# Editing a nanobody against a Eubacteriales (2Fe-2S) ferredoxin domain-containing protein

This site on a (2Fe-2S) ferredoxin domain-containing protein from Eubacteriales posed a mixed chemical problem: aromatic and aliphatic side chains invited burial, while neighbouring charges of both signs needed partners or water. All structures and binding effects described here were computed, not measured.

Target sequence: MKFSVCVGSACHVKGSYNVLLTLRQLVEEYSLHDQVEVAQMFCDGECVEGVKVRIDDQEIVSLTGAGTRDFFFEKCGHLIEQQ

Starting nanobody: QVKLEESGGGLVQAGGSLRLSCAASGSTSSLELMGWFRQAPGKEREFVADIYLRIGRAYYADSVKGRFTIYRDNYKNTVYLQMNSLKPEDTAVYYCNAYDPEEDEEYWGQGTQVTVSS

The two are predicted to dock like this:
């Protein structure tokens, strides 16, 4: 599982660094370092509805800071259950 | 305000090593995250590595894991990127960036060229 968080100028004003840190902290809290990568990416400034996050180099979603924890459990809850 | 100055780029043969430096100056006391991106000709800028300055926790793109190491100098607000086992596909302009959560500001360097010849 890979999350790429857009940190470009347009997404920066939507709280990209908070989304990035939240995802990284959750990966560490649940000890998912070997299964979940959280990287930065540079998108072309289309962060109108929130912070763009790419999943496994494919799907792109828009997140708010407040929605990030629920998103993590939606995508990674099955990995936590395997521990 | 914060200024970032990259150095250490150059020409190297495949299999070789380089160390990049990024020196932060100005109002640097609340910088939280510093890192590196790279941009090859005709490609988008891509993430390489970053490090949280206070705790020293580093993260890497999969393409550079095991070959690159990011680390910090606690006294000079400088981060380094040690690049080992370089490949021609590592050829790019490497950009330093930094994030300050207290100012909610990001900063970018002007870039340093790395060229890896076969």
């Amino acid at each position: 599982m890979k999350f790429s968080v857009c940190v470009g100028s347009a997404c920066h004003v939507k709280g990209s660094y908070n989304v990035l840190l939240t995802l990284r902290q959750l990966v560490e809290e649940y000890s998912l370092h070997d299964q979940v990568e959280v990287a930065q990416m540079f998108c072309d400034g289309e962060c109108v509805e929130g912070v763009k996050v790419r999943i496994d180099d494919q799907e792109i979603v828009s997140l708010t800071g407040a929605g990030t924890r629920d998103f993590f459990f939606e995508k990674c809850g099955h990995l936590i259950e395997q521990q | 305000q914060v200024k970032l100055e990259e150095s250490g780029g150059g020409l190297v043969q495949a299999g070789g090593s380089l160390r990049l430096s990024c020196a932060a100056s100005g109002s640097t006391s609340s910088l939280e995250l510093m890192g590196w991106f790279r941009q090859a000709p005709g490609k988008e800028r891509e993430f390489v590595a970053d490090i949280y300055l206070r705790i020293g926790r580093a993260y890497y793109a999969d393409s550079v894991k095991g070959r690159f190491t990011i680390y910090r100098d606690n006294y000079k607000n400088t981060v380094y990127l040690q690049m080992n086992s370089l490949k021609p596909e590592d050829t790019a302009v490497y950009y330093c960036n930094a994030y300050d959560p207290e100012e909610d500001e990001e900063y970018w360097g002007q870039g340093t060229q790395v060229t890896v010849s076969s």

Numbering runs sequentially along each chain, without an antibody scheme. Edited positions belong to the binder, and each trial was built on and compared with the best design so far.

## Trial 1: Y to Q at position 52

Q52 was predicted to be beneficial and was kept. In CDR2, tyrosine had packed against target L21 and R24 and hydrogen-bonded to R24, whereas glutamine only grazed them. Binder E32 now reached target L21 and binder R57 rested on target H33, so removing the ring may have let the loops settle.

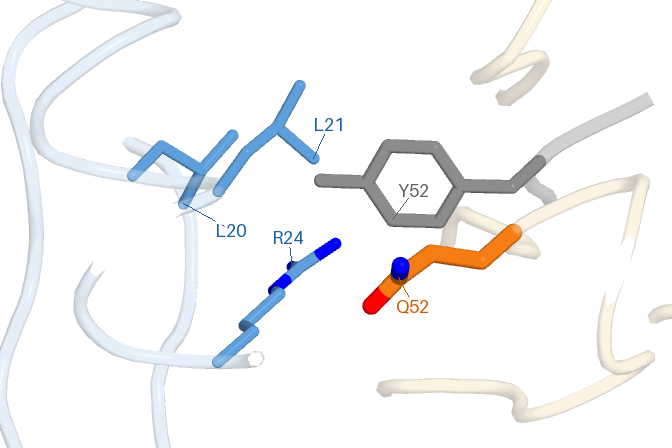
Y to Q at position 52 near target L21 and R24, with the old side chain gray, the new orange and target residues blue. Throughout, dashed lines are the polar contacts of just the one model drawn; a bond that most other predictions lack is treated as absent in the text.

## Trial 2: Y to L at position 59

L59 scored level with the best design so far and was not kept. This CDR2 side chain left target R24 and H33 for strand residues E37, V38 and A39, apparently an even trade.

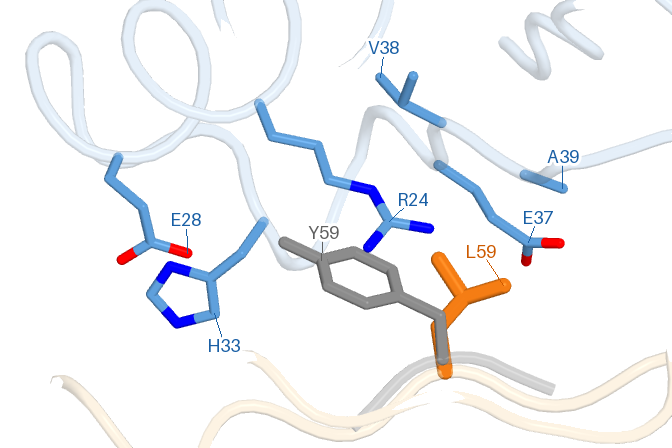
Y to L at position 59 among target R24, H33, E37, V38 and A39.

## Trial 3: E to D at position 105

D105 was predicted to be neutral and was set aside. The CDR3 glutamate had only brushed target H12, so little was lost when the shorter aspartate made no lasting contact.

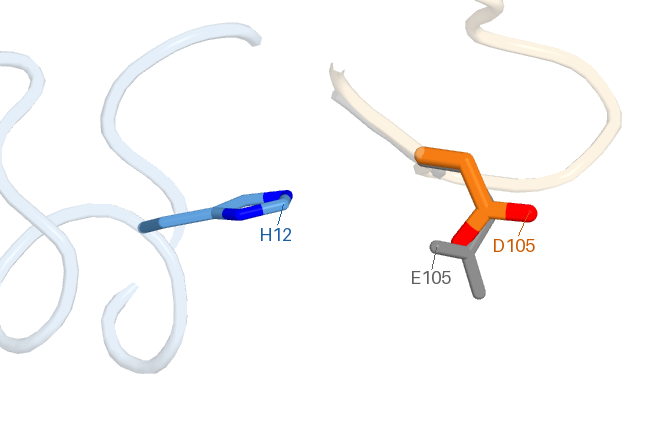
E to D at position 105 beside target H12.

## Trial 4: L to I at position 33

I33 left the score essentially unchanged, and leucine stayed. Packing by this CDR1 residue moved from target Y17 to L21, both hydrophobic partners.

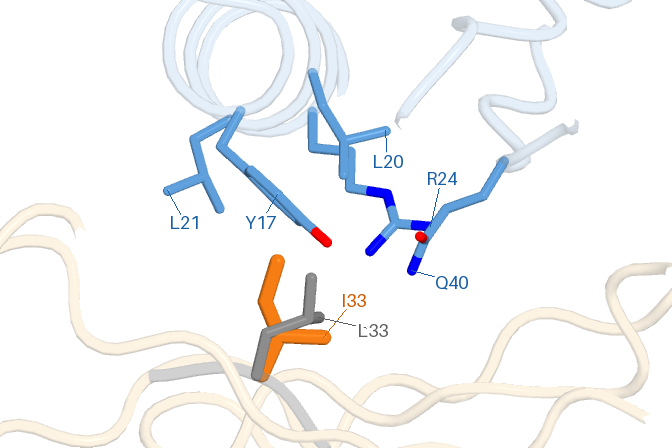
L to I at position 33 near target Y17 and L21.

## Trial 5: L to S at position 33, R to Y at 57, Y to D at 59, Y to I at 99

This variant scored far below the best design so far and was dropped, with no reliable binding mode. The edits replaced residues that had packed on target Y17, L21, R24 and H33, and removed binder R57's salt bridge to target E28. Their effects could not be separated.

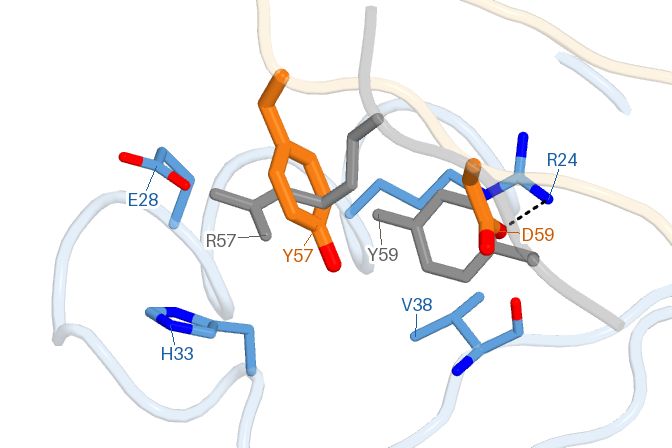
Y to D at position 59 and R to Y at 57 near target R24, E28 and H33.

## Trial 6: L to F at position 33

F33 was a poorer predicted binder and was discarded. The ring extended leucine's contact with target Y17 to L20, L21 and Q40, but binder R57 lost its salt bridge and binder D104 its hydrogen bonding to target H12. The added bulk may have displaced these polar pairs.

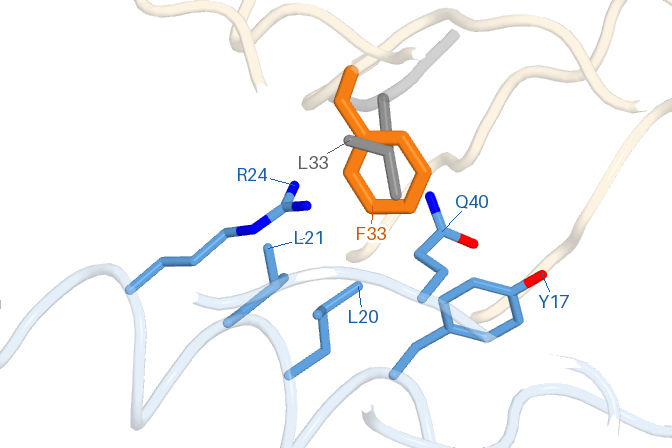
L to F at position 33 among target Y17, L20, L21 and Q40.

## Trial 7: D to N at position 50

N50 was predicted to bind much more weakly, so aspartate stayed. This CDR2 residue had formed a salt bridge with target R24 and a hydrogen bond with Q40. Asparagine hydrogen-bonded to both, while framework F37 and F47 lost some packing. Since the two side chains are similar in shape, the missing charge probably mattered.

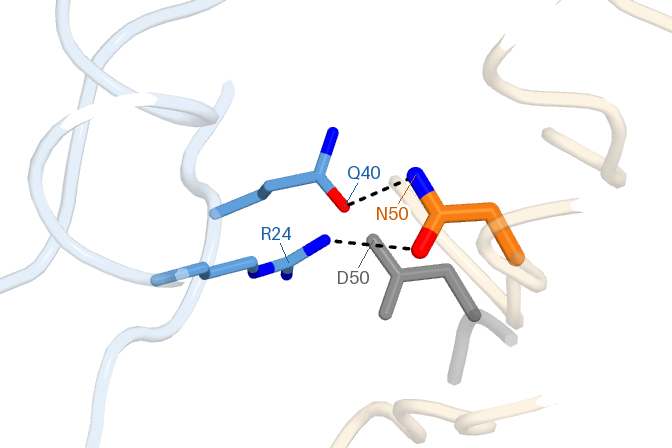
D to N at position 50 beside target R24 and Q40.

## Trial 8: D to K at position 50, R to I at 57, Y to P at 59, Y to H at 99

The combination was greatly inferior by the score, could not be placed confidently and was dropped. Both CDR2 salt bridges lost their binder partners, and lysine would face positive target R24, although no edit could be blamed alone.

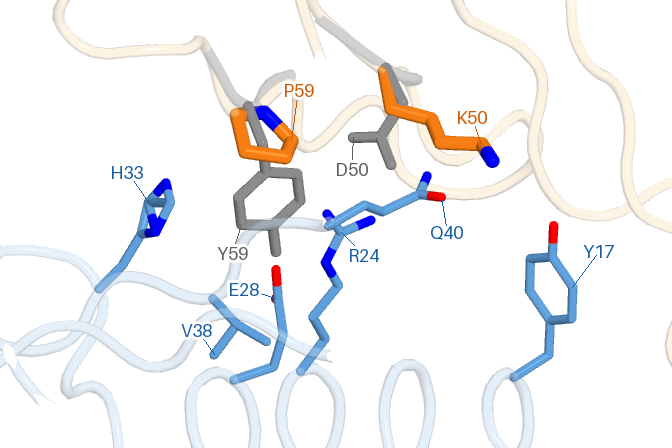
Y to P at position 59 and D to K at 50, overlaid on the earlier pose near target R24, E28 and Q40.

## Trial 9: E to W at position 32, D to L at 50, R to N at 57, Y to V at 99

These edits were predicted to be strongly deleterious and were abandoned, their pose uncertain. They removed the charges paired with target R24 and E28 and changed residues lying against target L21, all plausible contributors.

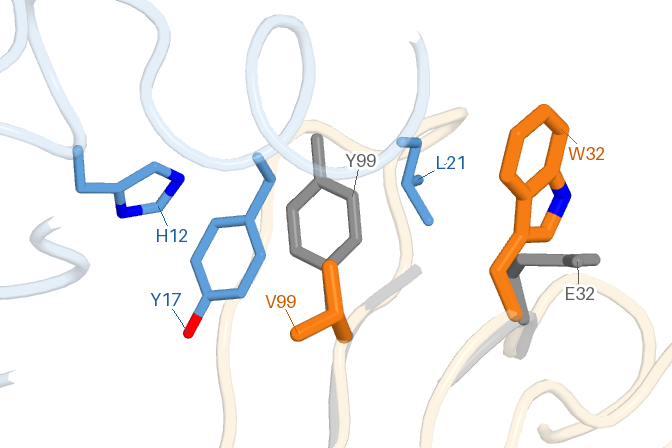
E to W at position 32 and Y to V at 99, overlaid on the earlier pose near target Y17 and L21.

## Trial 10: Q to D at position 52, Y to L at 59, D to N at 104, E to Q at 106

This set was superior by the score and was carried forward whole. D52 had no stable contact, and L59, neutral alone earlier, lay against target E37 and A39. In CDR3, N104 retained only the backbone hydrogen bond to target H12. Q106 still packed on target H12 and Y17, exchanging a hydrogen bond to Y17 for one to the V7 backbone. An amide can donate to a backbone carbonyl where a carboxylate cannot, which may have helped, but no edit's share was isolated.

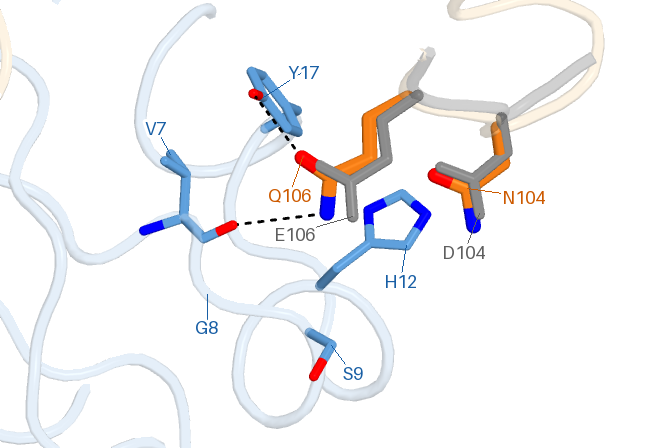
E to Q at position 106 and D to N at 104 near target V7, H12 and Y17.

## Trial 11: L to F at position 33

In this background F33 scored below the best design so far and was discarded. It again added target L20, L21 and Q40 to the Y17 contact, and binder N104 lost its bond to target H12. The repetition suggested that a ring here disturbed CDR3.

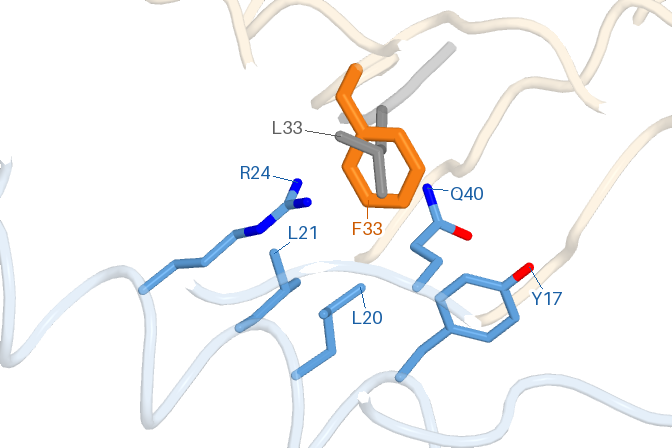
L to F at position 33 near target Y17, L20, L21 and Q40.

## Trial 12: L to F at position 33, I to V at 55, R to S at 57, Y to F at 99

The result was a far poorer predicted binder, lacking a dependable pose, and was dropped. Alongside the already unfavourable F33, it shortened both CDR2 residues touching target E28 and removed the hydroxyl from binder Y99.

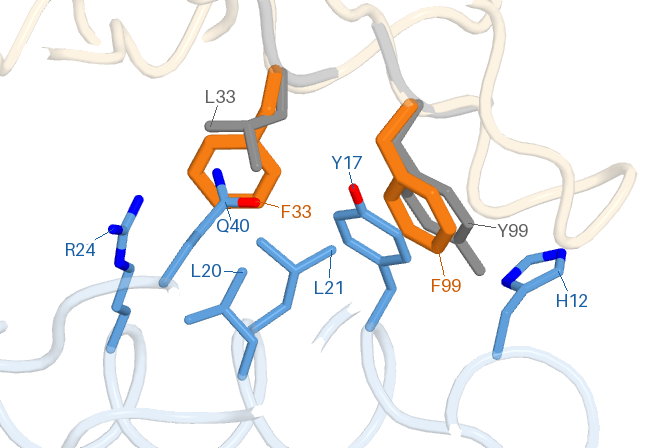
L to F at position 33 and Y to F at 99, overlaid on the earlier pose near target H12, Y17 and L21.

## Trial 13: D to H at position 50, R to T at 57, Y to D at 99, E to I at 105

This design scored far lower and was set aside, its placement unresolved. Losing the salt bridges to target R24 and E28 may have contributed, as may replacing a ring with a charge beside target Y17 and L21.

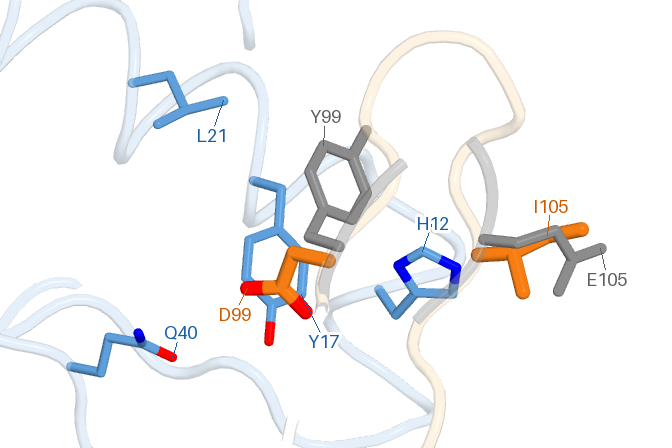
Y to D at position 99 and E to I at 105, overlaid on the earlier pose near target H12, Y17 and L21.

## Trial 14: I to W at position 55

W55 was inferior by the score, so isoleucine remained. The CDR2 isoleucine had leaned on target E28, whereas tryptophan found no consistent contact, perhaps being too large to fit there.

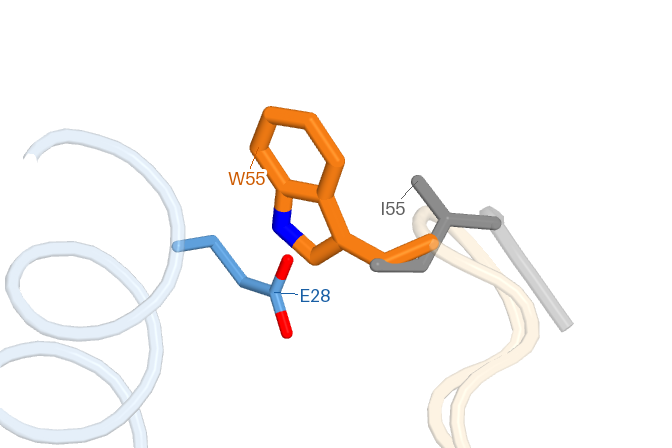
I to W at position 55 beside target E28.

## Trial 15: L to E at position 53

E53 was predicted to bind more tightly and was kept. Neither side chain made lasting target contact, but its CDR2 neighbours changed: D52 formed a salt bridge with target R24, and R54 packed on target L21 and hydrogen-bonded to its backbone. Binder N97 lost a hydrogen bond to target Y17. The benefit was probably indirect, through loop positioning.

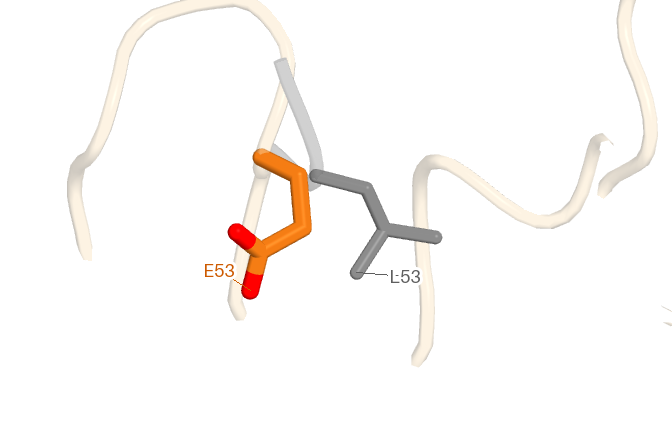
L to E at position 53, with no target residue near enough to draw.

## Trial 16: D to A at position 50, R to P at 54, Y to F at 99, N to E at 104

Together these were predicted to be severely deleterious and were dropped, with no trustworthy pose. They altered residues engaging target H12, Y17, L21 and R24. Losing the charge at position 50 was a likely contributor, given trial 7.

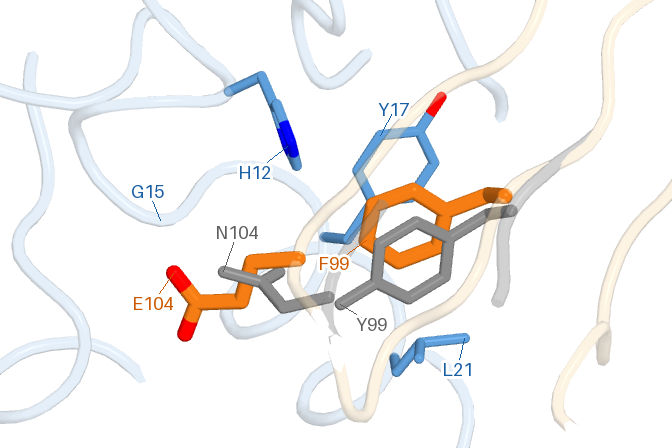
Y to F at position 99 and N to E at 104, overlaid on the earlier pose near target H12, Y17 and L21.

## Trial 17: Q to H at position 106

H106 scored below the best design so far and was not retained. Histidine preserved packing on target H12 and Y17 but lost glutamine's hydrogen bonds to Y17 and the V7 backbone, perhaps because its rigid ring could not match that geometry.

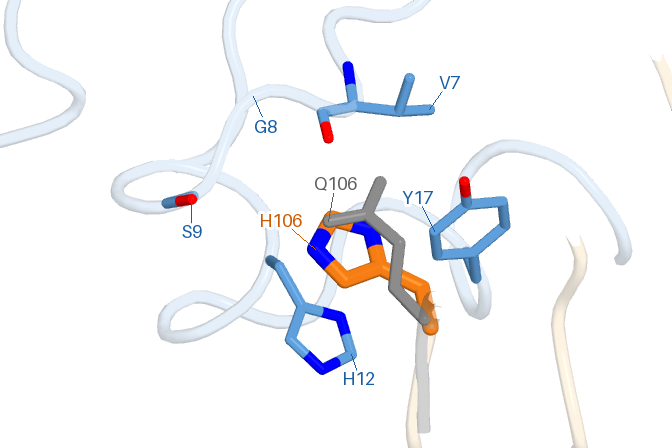
Q to H at position 106 among target V7, H12 and Y17.

## Trial 18: Q to E at position 106

E106 was predicted to bind far more weakly, with no confident placement, and glutamine stayed. Glutamate presumably could not donate the hydrogen bond to the target V7 backbone. Earlier designs had accommodated E106, however, so the contacts did not explain the size of the loss.

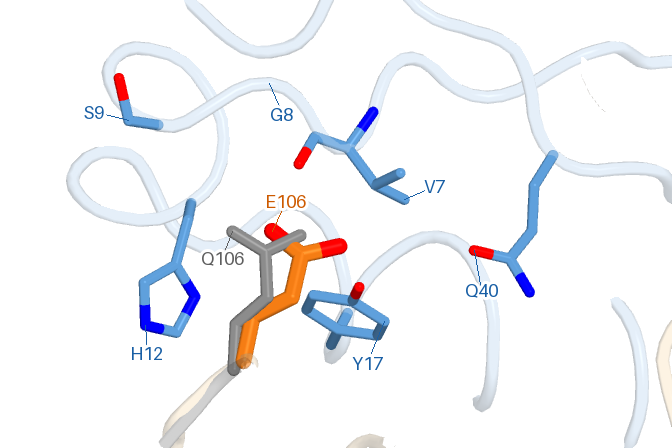
Q to E at position 106, overlaid on the earlier pose near target V7, H12 and Y17.

## The final design

The best design overall came from trial 15 and carried D52, E53, L59, N104 and Q106. It scored far above the start, with a confidently predicted interface.

Final sequence: QVKLEESGGGLVQAGGSLRLSCAASGSTSSLELMGWFRQAPGKEREFVADIDERIGRALYADSVKGRFTIYRDNYKNTVYLQMNSLKPEDTAVYYCNAYDPEENEQYWGQGTQVTVSS

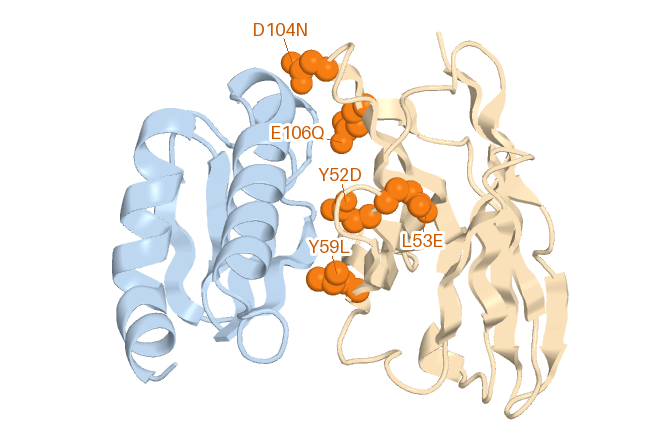
The final complex, target pale blue and binder pale orange, with side chains differing from the start as orange spheres.

## What this target wants

The predictions favoured charge matching in CDR2: D50, supported by D52, opposite target R24, and R57 opposite target E28. Around target Y17 and L21 they favoured a medium aliphatic residue at binder position 33, with Y99 alongside. Every variant changing R57 or Y99 scored far lower, but neither was tested alone. Binder Q106 supplied an amide for target Y17 and the V7 backbone, while framework F37, F47, R45 and W108 covered target A39 to F42.

The predictions also favoured polar E53 over leucine, and tolerated the single edits at positions 59 and 105. They disfavoured neutralising position 50, large rings at 33 and 55, and histidine or, in the final background, glutamate at 106.